Researcher: The surface this nanobody covers is made of two helices, their adjoining loops and the C-terminal tail of a PTS EIIB type-2 domain-containing protein from Bacillota.

The target sequence is MAGKLKLLVCCGNGAGTSMMIKLNVEKVTKKMGLGIQEIRHCAVSEGKSAAGQYDIVLCSKNFVSMFADAEKRGTKIVGLKNVMSAKEIEEGLAAAINK

The starting nanobody is QVQLVESGGGPVEAGGSLRLSCAASGRTFDGYIDAWFRQAPGKEREFLSVLGVFGTILSIADSVKGRFTMSRDPAKITVYLQMNGLKPEDTAVYYCAAQRVSFHMDLRDPSEYKDWGQGTQVTVSS

Computed backbone of the complex, before any changes:
Amino acid sequence: MAGKLKLLVCCGNGAGTSMMIKLNVEKVTKKMGLGIQEIRHCAVSEGKSAAGQYDIVLCSKNFVSMFADAEKRGTKIVGLKNVMSAKEIEEGLAAAINK
Amino acid sequence: QVQLVESGGGPVEAGGSLRLSCAASGRTFDGYIDAWFRQAPGKEREFLSVLGVFGTILSIADSVKGRFTMSRDPAKITVYLQMNGLKPEDTAVYYCAAQRVSFHMDLRDPSEYKDWGQGTQVTVSS
């Protein structure tokens, strides 16, 4: 499963808001041609505890600091100003996949 | 089979501008990043800029920031490098390159890119 990514989407206070953002992230990753193993969505509070199991967390920029422990363990954190922006999601994912 | 062909190089006076083109065939923009590199005589190939599938500039070298800009024409599968304020030290062979995106790639490293053009010479006179 080399090159397949596990993504966590935690861009709102509730799981429903994160679902819409997850669907947009799926469209962006498909256009980019990225191999995806899983995209999960959840509320930020639930995501904080789960984040270490993922390669990349996408969240609203205001919540980036909540994932500091996972970041120390190697999870890449992508903070978004406009969570529906395909260009911003691409920028964040490209930065996260860059070594 | 992906083919890349650069054009638009040539002699130019210092302070002048050039626009390089890289025409692609054998693919679409989907799943690819496109980059410009250059190689001056006796030097290693230098990264300039890389463009994502949505037309976003994902990275640009500090040495050309503010002077060089990448763009594309989605209708023609063509990427461009707009070069302004050219200096004699910009004299080099300019190459376009393309690669499928993958996790853990170094977007600025020429060894990450499989598809390359043949290059176009830019010569900046003082």

How do they meet?

Modeller: Numbering sequentially along each chain, CDR1 meets target K31, CDR2 lies across the helices around target E90, and CDR3 follows the tail from I97 to K99. All structures and effects here are computed predictions, and none is confirmed by experiment.

Researcher: Take G55D with L58G in CDR2. Binder G55 grazes target K87 and E90, while L58 rests against target E90 and A94.

Modeller: The mutant underperforms badly in silico, with no reliable binding mode. Aspartate may be repelled by target E90, and glycine removes a nonpolar contact, but either could be responsible.

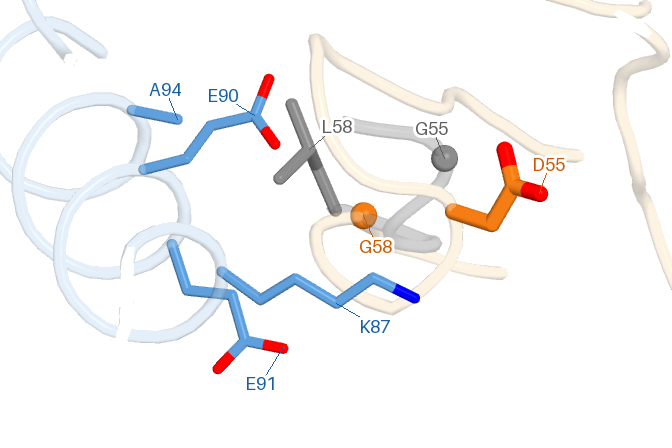
L58G and G55D overlaid on the parent's pose near target K87, E90 and A94, with old side chains gray, new ones orange and target residues blue. Dashes in these pictures mark polar contacts in a single prediction; only those that persist from model to model count as bonds in the text.

Researcher: What about D30Q with F54W? Binder D30 forms a salt bridge with target K31. F54 sits against target V28, K31, A86 and E90, its backbone hydrogen-bonded to E90.

Modeller: Predicted affinity is much lower, and the complex is uncertain. Glutamine gives up the charge pairing, and tryptophan may be too large for the phenylalanine's site.

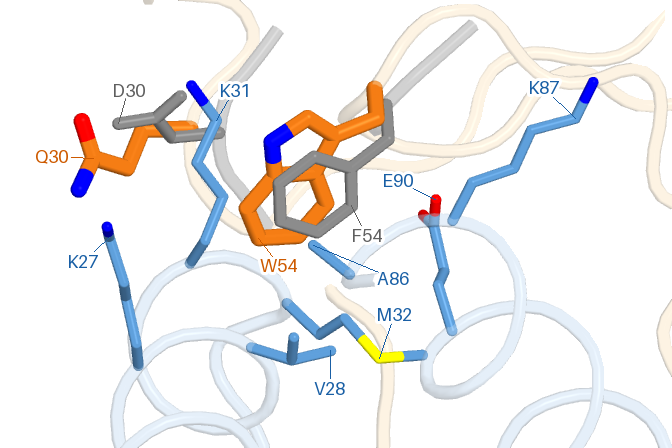
F54W and D30Q beside target V28, K31, A86 and E90.

Researcher: And D30Q with F54A, changing that same salt bridge and ring?

Modeller: This pair is predicted to be very harmful, leaving no dependable pose. Alanine would leave the space between the helices largely empty, though D30Q again prevents a clean reading of position 54.

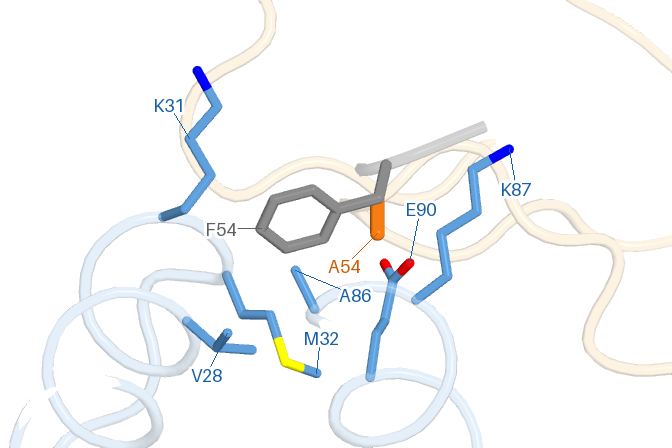
F54A overlaid on the parent's pose near target V28, K31, A86 and E90.

Researcher: In CDR3, binder V101 touches target L34. What does V101I do?

Modeller: It outperforms the parent by a wide margin in silico and becomes the new parent. I101 contacts target M32 and I97 instead of L34, while binder D106 loses its packing against target K99. The extra carbon probably helps it reach that hydrophobic patch.

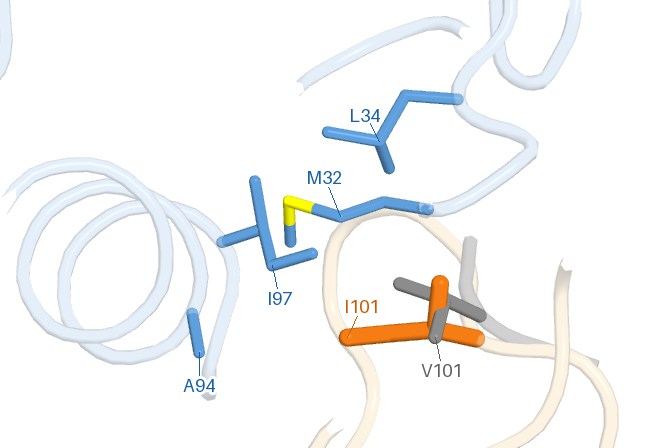
V101I among target M32, L34, A94 and I97.

Researcher: Consider V53I with F54Q. Binder V53 lies against target K31 and M32 and, like the F54 ring beside it, has a backbone hydrogen bond to target E90.

Modeller: Predicted affinity falls sharply, and the binder has no convincing placement. A polar glutamine probably replaces the ring poorly, and isoleucine could crowd its neighbours.

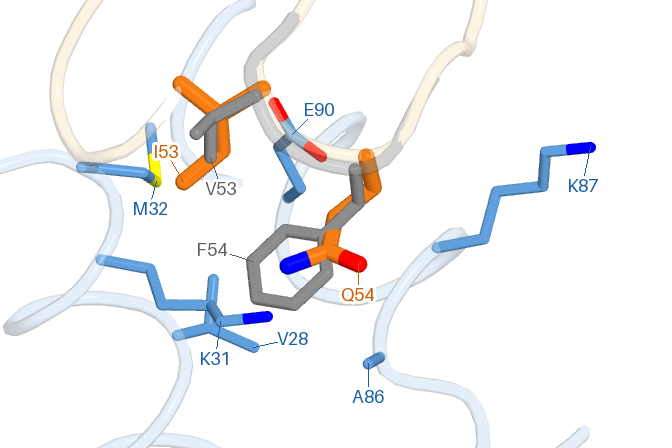
F54Q and V53I near target V28, K31, M32 and E90.

Researcher: How about G31A, T56R and F103R? Binder G31 bonds backbone to backbone with target K31, T56 hydrogen-bonds to target E90, and F103 covers target G3, L5 and I97.

Modeller: Together they are predicted to be strongly harmful. R56 forms a salt bridge with target E91, and R103 forms one with target D55 and bonds to the K4 backbone. But the hydrogen bonds from binder positions 31 and 56 to target K31 and E90 disappear, as does position 103's contact with I97. The new charge pairs apparently cannot repay those losses.

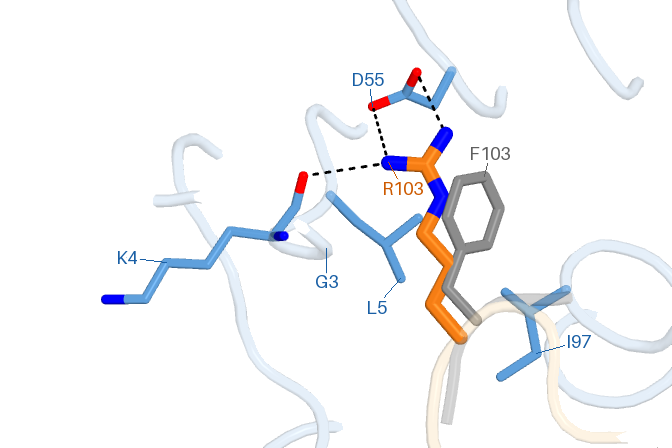
F103R beside target G3, K4, L5, D55 and I97.

Researcher: Try F103L, D106N and L107V. Binder F103 has those same partners, D106 only brushes target N98 and K99, and L107 leans on N98 and bonds to it through the backbone.

Modeller: Predicted affinity is higher, so all three carry forward. The contacts are essentially unchanged and don't explain the gain. L103 still covers target G3, L5 and I97, so an aromatic ring seems unnecessary there.

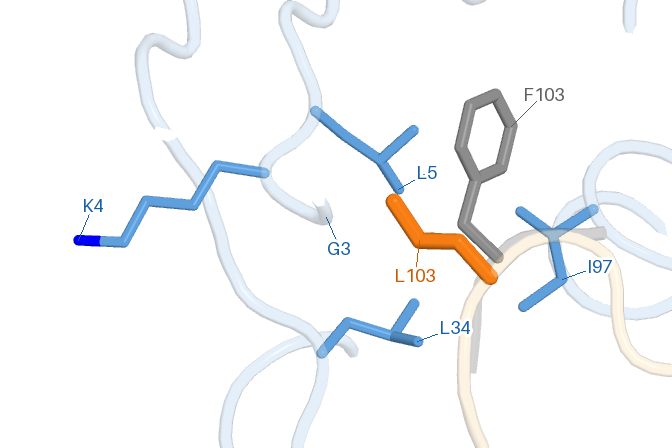
F103L near target G3, L5 and I97.

Researcher: What of G55P, T56I and L58E? Binder G55 skims target K87 and E90, T56 bonds to E90 and touches E91, and L58 meets E90 and A94.

Modeller: The mutant falls far short of the parent in silico, without a trustworthy pose. Proline restricts the turn, isoleucine removes a hydroxyl, and glutamate brings negative charge toward target E90. Any of these could contribute.

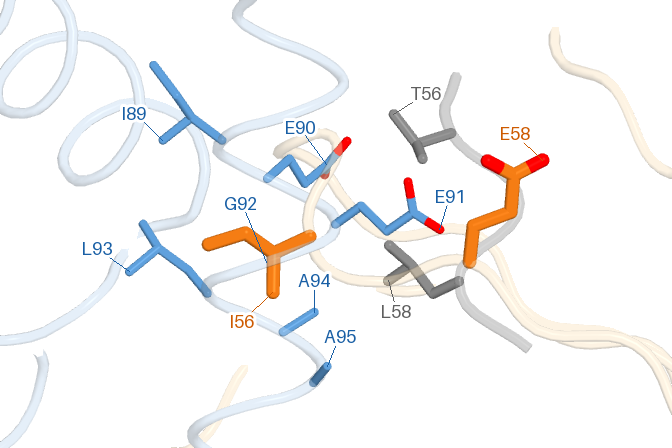
T56I and L58E overlaid on the parent's pose near target E90, E91 and A94.

Researcher: Now D30Q with N106H. Binder D30 pairs with target K31, and N106 is only loosely in touch with target N98 and K99.

Modeller: Predicted affinity is lower. H106 gains packing and a hydrogen bond to the target K99 backbone, and binder H104 also reaches K99. Q30 still touches target K31, but the salt bridge is gone, which plausibly outweighs those gains.

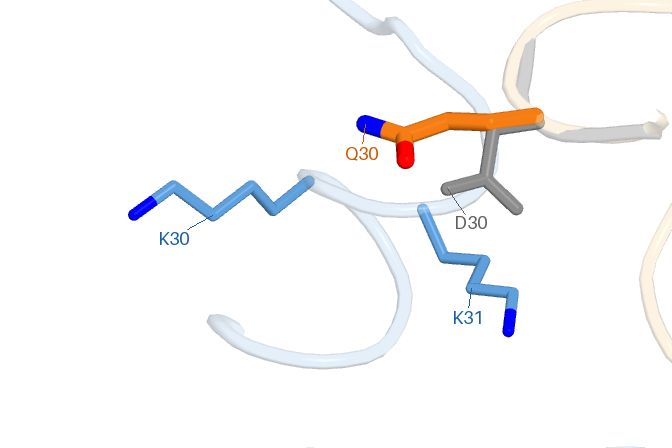
D30Q beside target K30 and K31.

Researcher: And T56I alone? The binder's threonine hydrogen-bonds to target E90 and rests against E91.

Modeller: It is predicted to be harmful. I56 lies against target K87 and E91 but cannot make the side-chain bond to E90. With only one change, this suggests the hydroxyl is worth more here than added nonpolar surface.

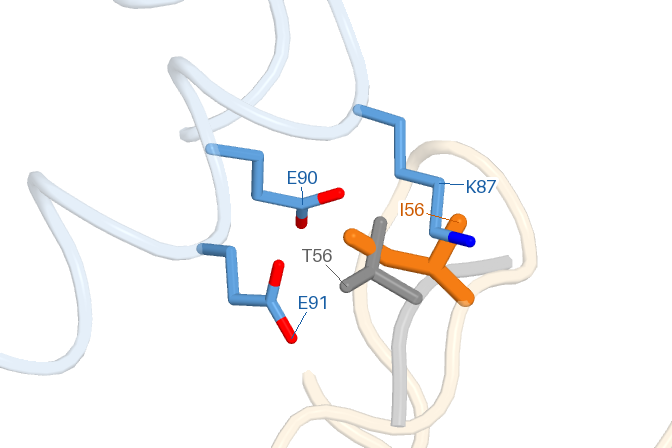
T56I near target K87, E90 and E91.

Researcher: What happens with I33L and G52Y? Binder I33 has no persistent target contact, and G52 just grazes target E90.

Modeller: This mutant outperforms the parent in silico and replaces it. L33 stays off the target, while Y52 lies against target M32, E90 and A94 and hydrogen-bonds to N98. Binder G55 and T56 gain backbone bonds to E90, although V53, L58 and I101 lose contact with target M32, E90 and I97, respectively. Tyrosine probably fills space that glycine leaves empty, but I33L could also help by shaping the loops.

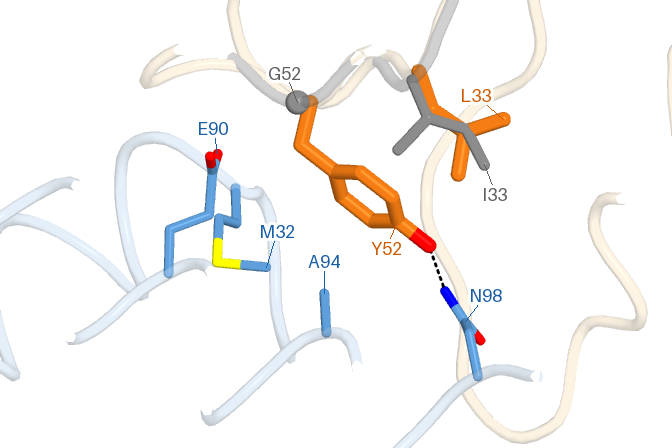
G52Y and I33L with target M32, E90, A94 and N98.

Researcher: Take F54L, G55F and L58F. Binder F54 now also reaches target K87 between the helices, the G55 backbone bonds to target E90, and L58 contacts target A94, A95 and N98.

Modeller: Predicted affinity is far lower. F58 still meets target A94 and N98, but L54 and F55 make no lasting contact, and binder T56 loses its backbone bond and packing with E90. The turn seems to lift away, perhaps from losing the ring at 54 or the glycine at 55.

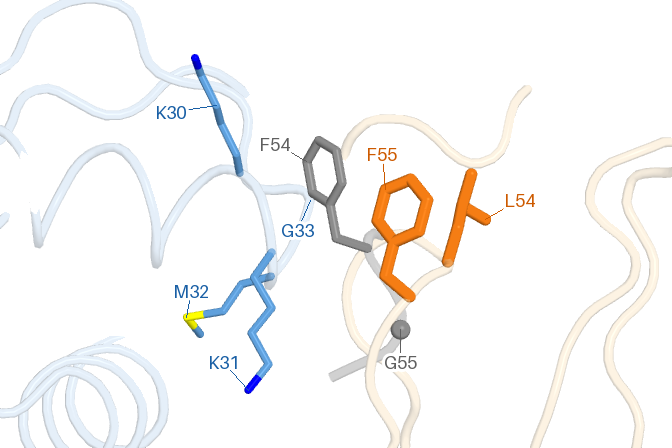
F54L and G55F near target K31 and M32, with the parent binder overlaid on the mutant's pose.

Researcher: What about G31W, T56Y and L58W? Binder G31 bonds to the target K31 backbone, T56 bonds to target E90 and E91, and L58 covers target A94, A95 and N98.

Modeller: The set is predicted to be severely harmful, and no credible complex emerges. Large rings at these closely fitted positions may simply lack room.

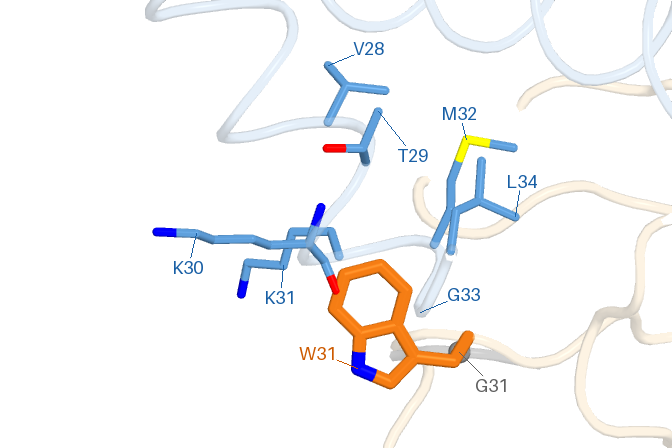
G31W overlaid on the parent's pose near target K31, M32 and G33.

Researcher: And Y52N with L58A? Both binder residues touch target A94 and N98, with Y52 also covering M32 and E90, and L58 reaching A95.

Modeller: That mutant underperforms heavily in silico, and its pose is unresolved. Shortening both side chains likely strips away much of the packing around target A94.

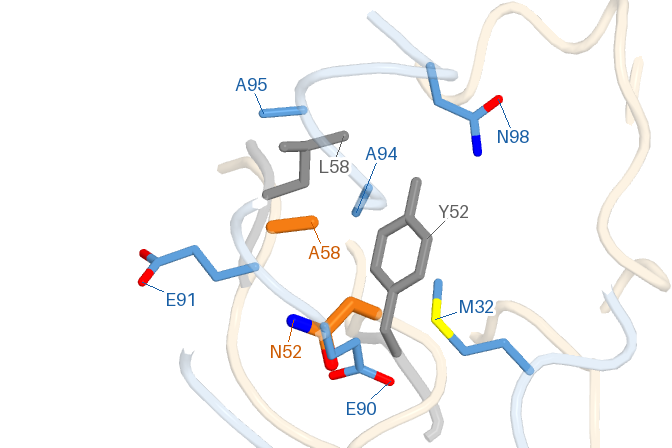
Y52N and L58A overlaid on the parent's pose near target M32, E90, A94 and N98.

Researcher: Consider D30I, Y52R and G55L. Binder D30 pairs with target K31, Y52 spans target M32, E90, A94 and N98, and G55 bonds to E90.

Modeller: Predicted affinity drops steeply, with no reliable docking. Arginine might seem a match for target E90, but it would put charge beside the nonpolar M32 and A94. The lost salt bridge and a bulkier turn are equally plausible causes.

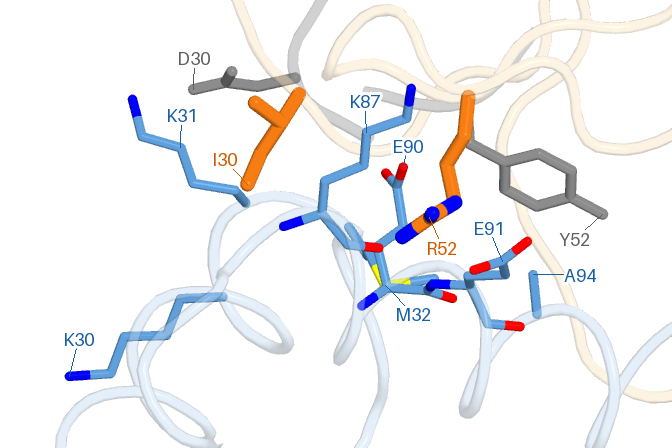
Y52R and D30I overlaid on the parent's pose near target K31, M32, E90 and A94.

Researcher: How do D30S, F54G and M105I fare? Binder D30 and F54 both engage target K31, F54 bridges the helices, and M105 lies against target N98, with backbone bonds to N98 and K99.

Modeller: They are predicted to do great harm, leaving the binder's position uncertain. Losing both the charge and the ring could suffice, so this says little about isoleucine at 105.

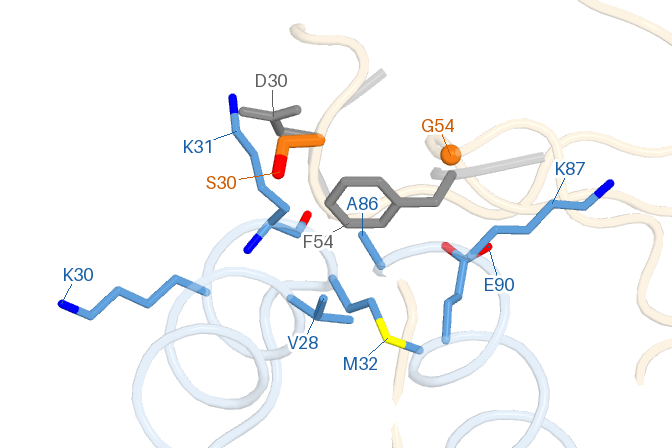
F54G and D30S overlaid on the parent's pose near target V28, K31, A86 and E90.

Researcher: What about L58H, I101Y and M105L? Binder L58 meets target A94, A95 and N98, I101 touches target M32, and M105 runs along target N98 and K99.

Modeller: The mutant greatly underperforms in silico and has no well-defined binding mode. Tyrosine may overfill the space by target M32, and histidine may suit the alanines poorly, but the effects cannot be separated.

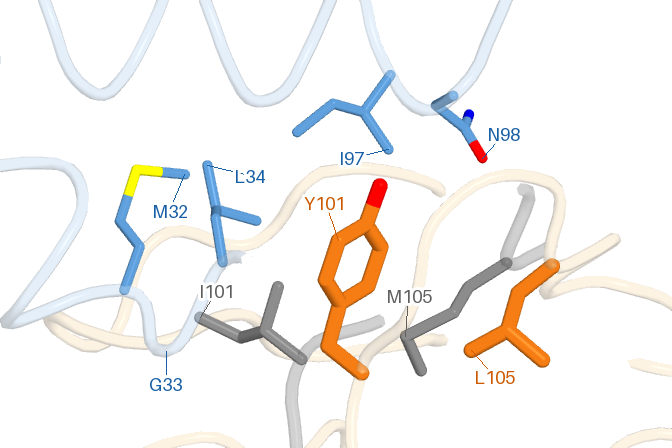
I101Y and M105L near target M32, L34, I97 and N98.

Researcher: Which design comes out best overall?

Modeller: The one carrying I33L, G52Y, V101I, F103L, D106N and L107V. Its predicted affinity is far higher than the starting nanobody's, and its interface is modelled with confidence.

Its sequence is QVQLVESGGGPVEAGGSLRLSCAASGRTFDGYLDAWFRQAPGKEREFLSVLYVFGTILSIADSVKGRFTMSRDPAKITVYLQMNGLKPEDTAVYYCAAQRISLHMNVRDPSEYKDWGQGTQVTVSS

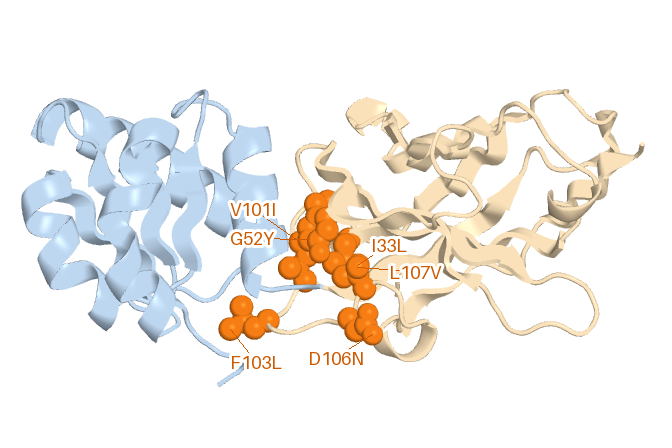
The whole final complex, with the target pale blue, the binder pale orange and side chains that differ from the start as orange spheres.

Researcher: So what does this target want from a binder?

Modeller: The predictions favor a CDR2 turn that surrounds target E90 with hydrogen bonds, from the backbone of binder residues 53 to 56 and from the T56 hydroxyl. Around it, they favor tyrosine at binder position 52 reaching target M32 and N98, phenylalanine at 54 between the helices, glycine at 55, and leucine at 58 over target A94. In CDR1, aspartate at 30 and glycine at 31 suit target K31.

In CDR3, they favor medium-sized aliphatic side chains, with isoleucine at 101 against target M32 and leucine at 103 against target L5 and I97. The backbone of binder residues 104, 105 and 107 bonds to the target's tail.

They disfavor losing the salt bridge to target K31 or the threonine's bond to E90, replacing F54, adding bulk or negative charge to the CDR2 turn, and trading close packing for new charge pairs. Only V101I and T56I are seen in isolation, so the other preferences are inferences from combined mutations and modelled contacts.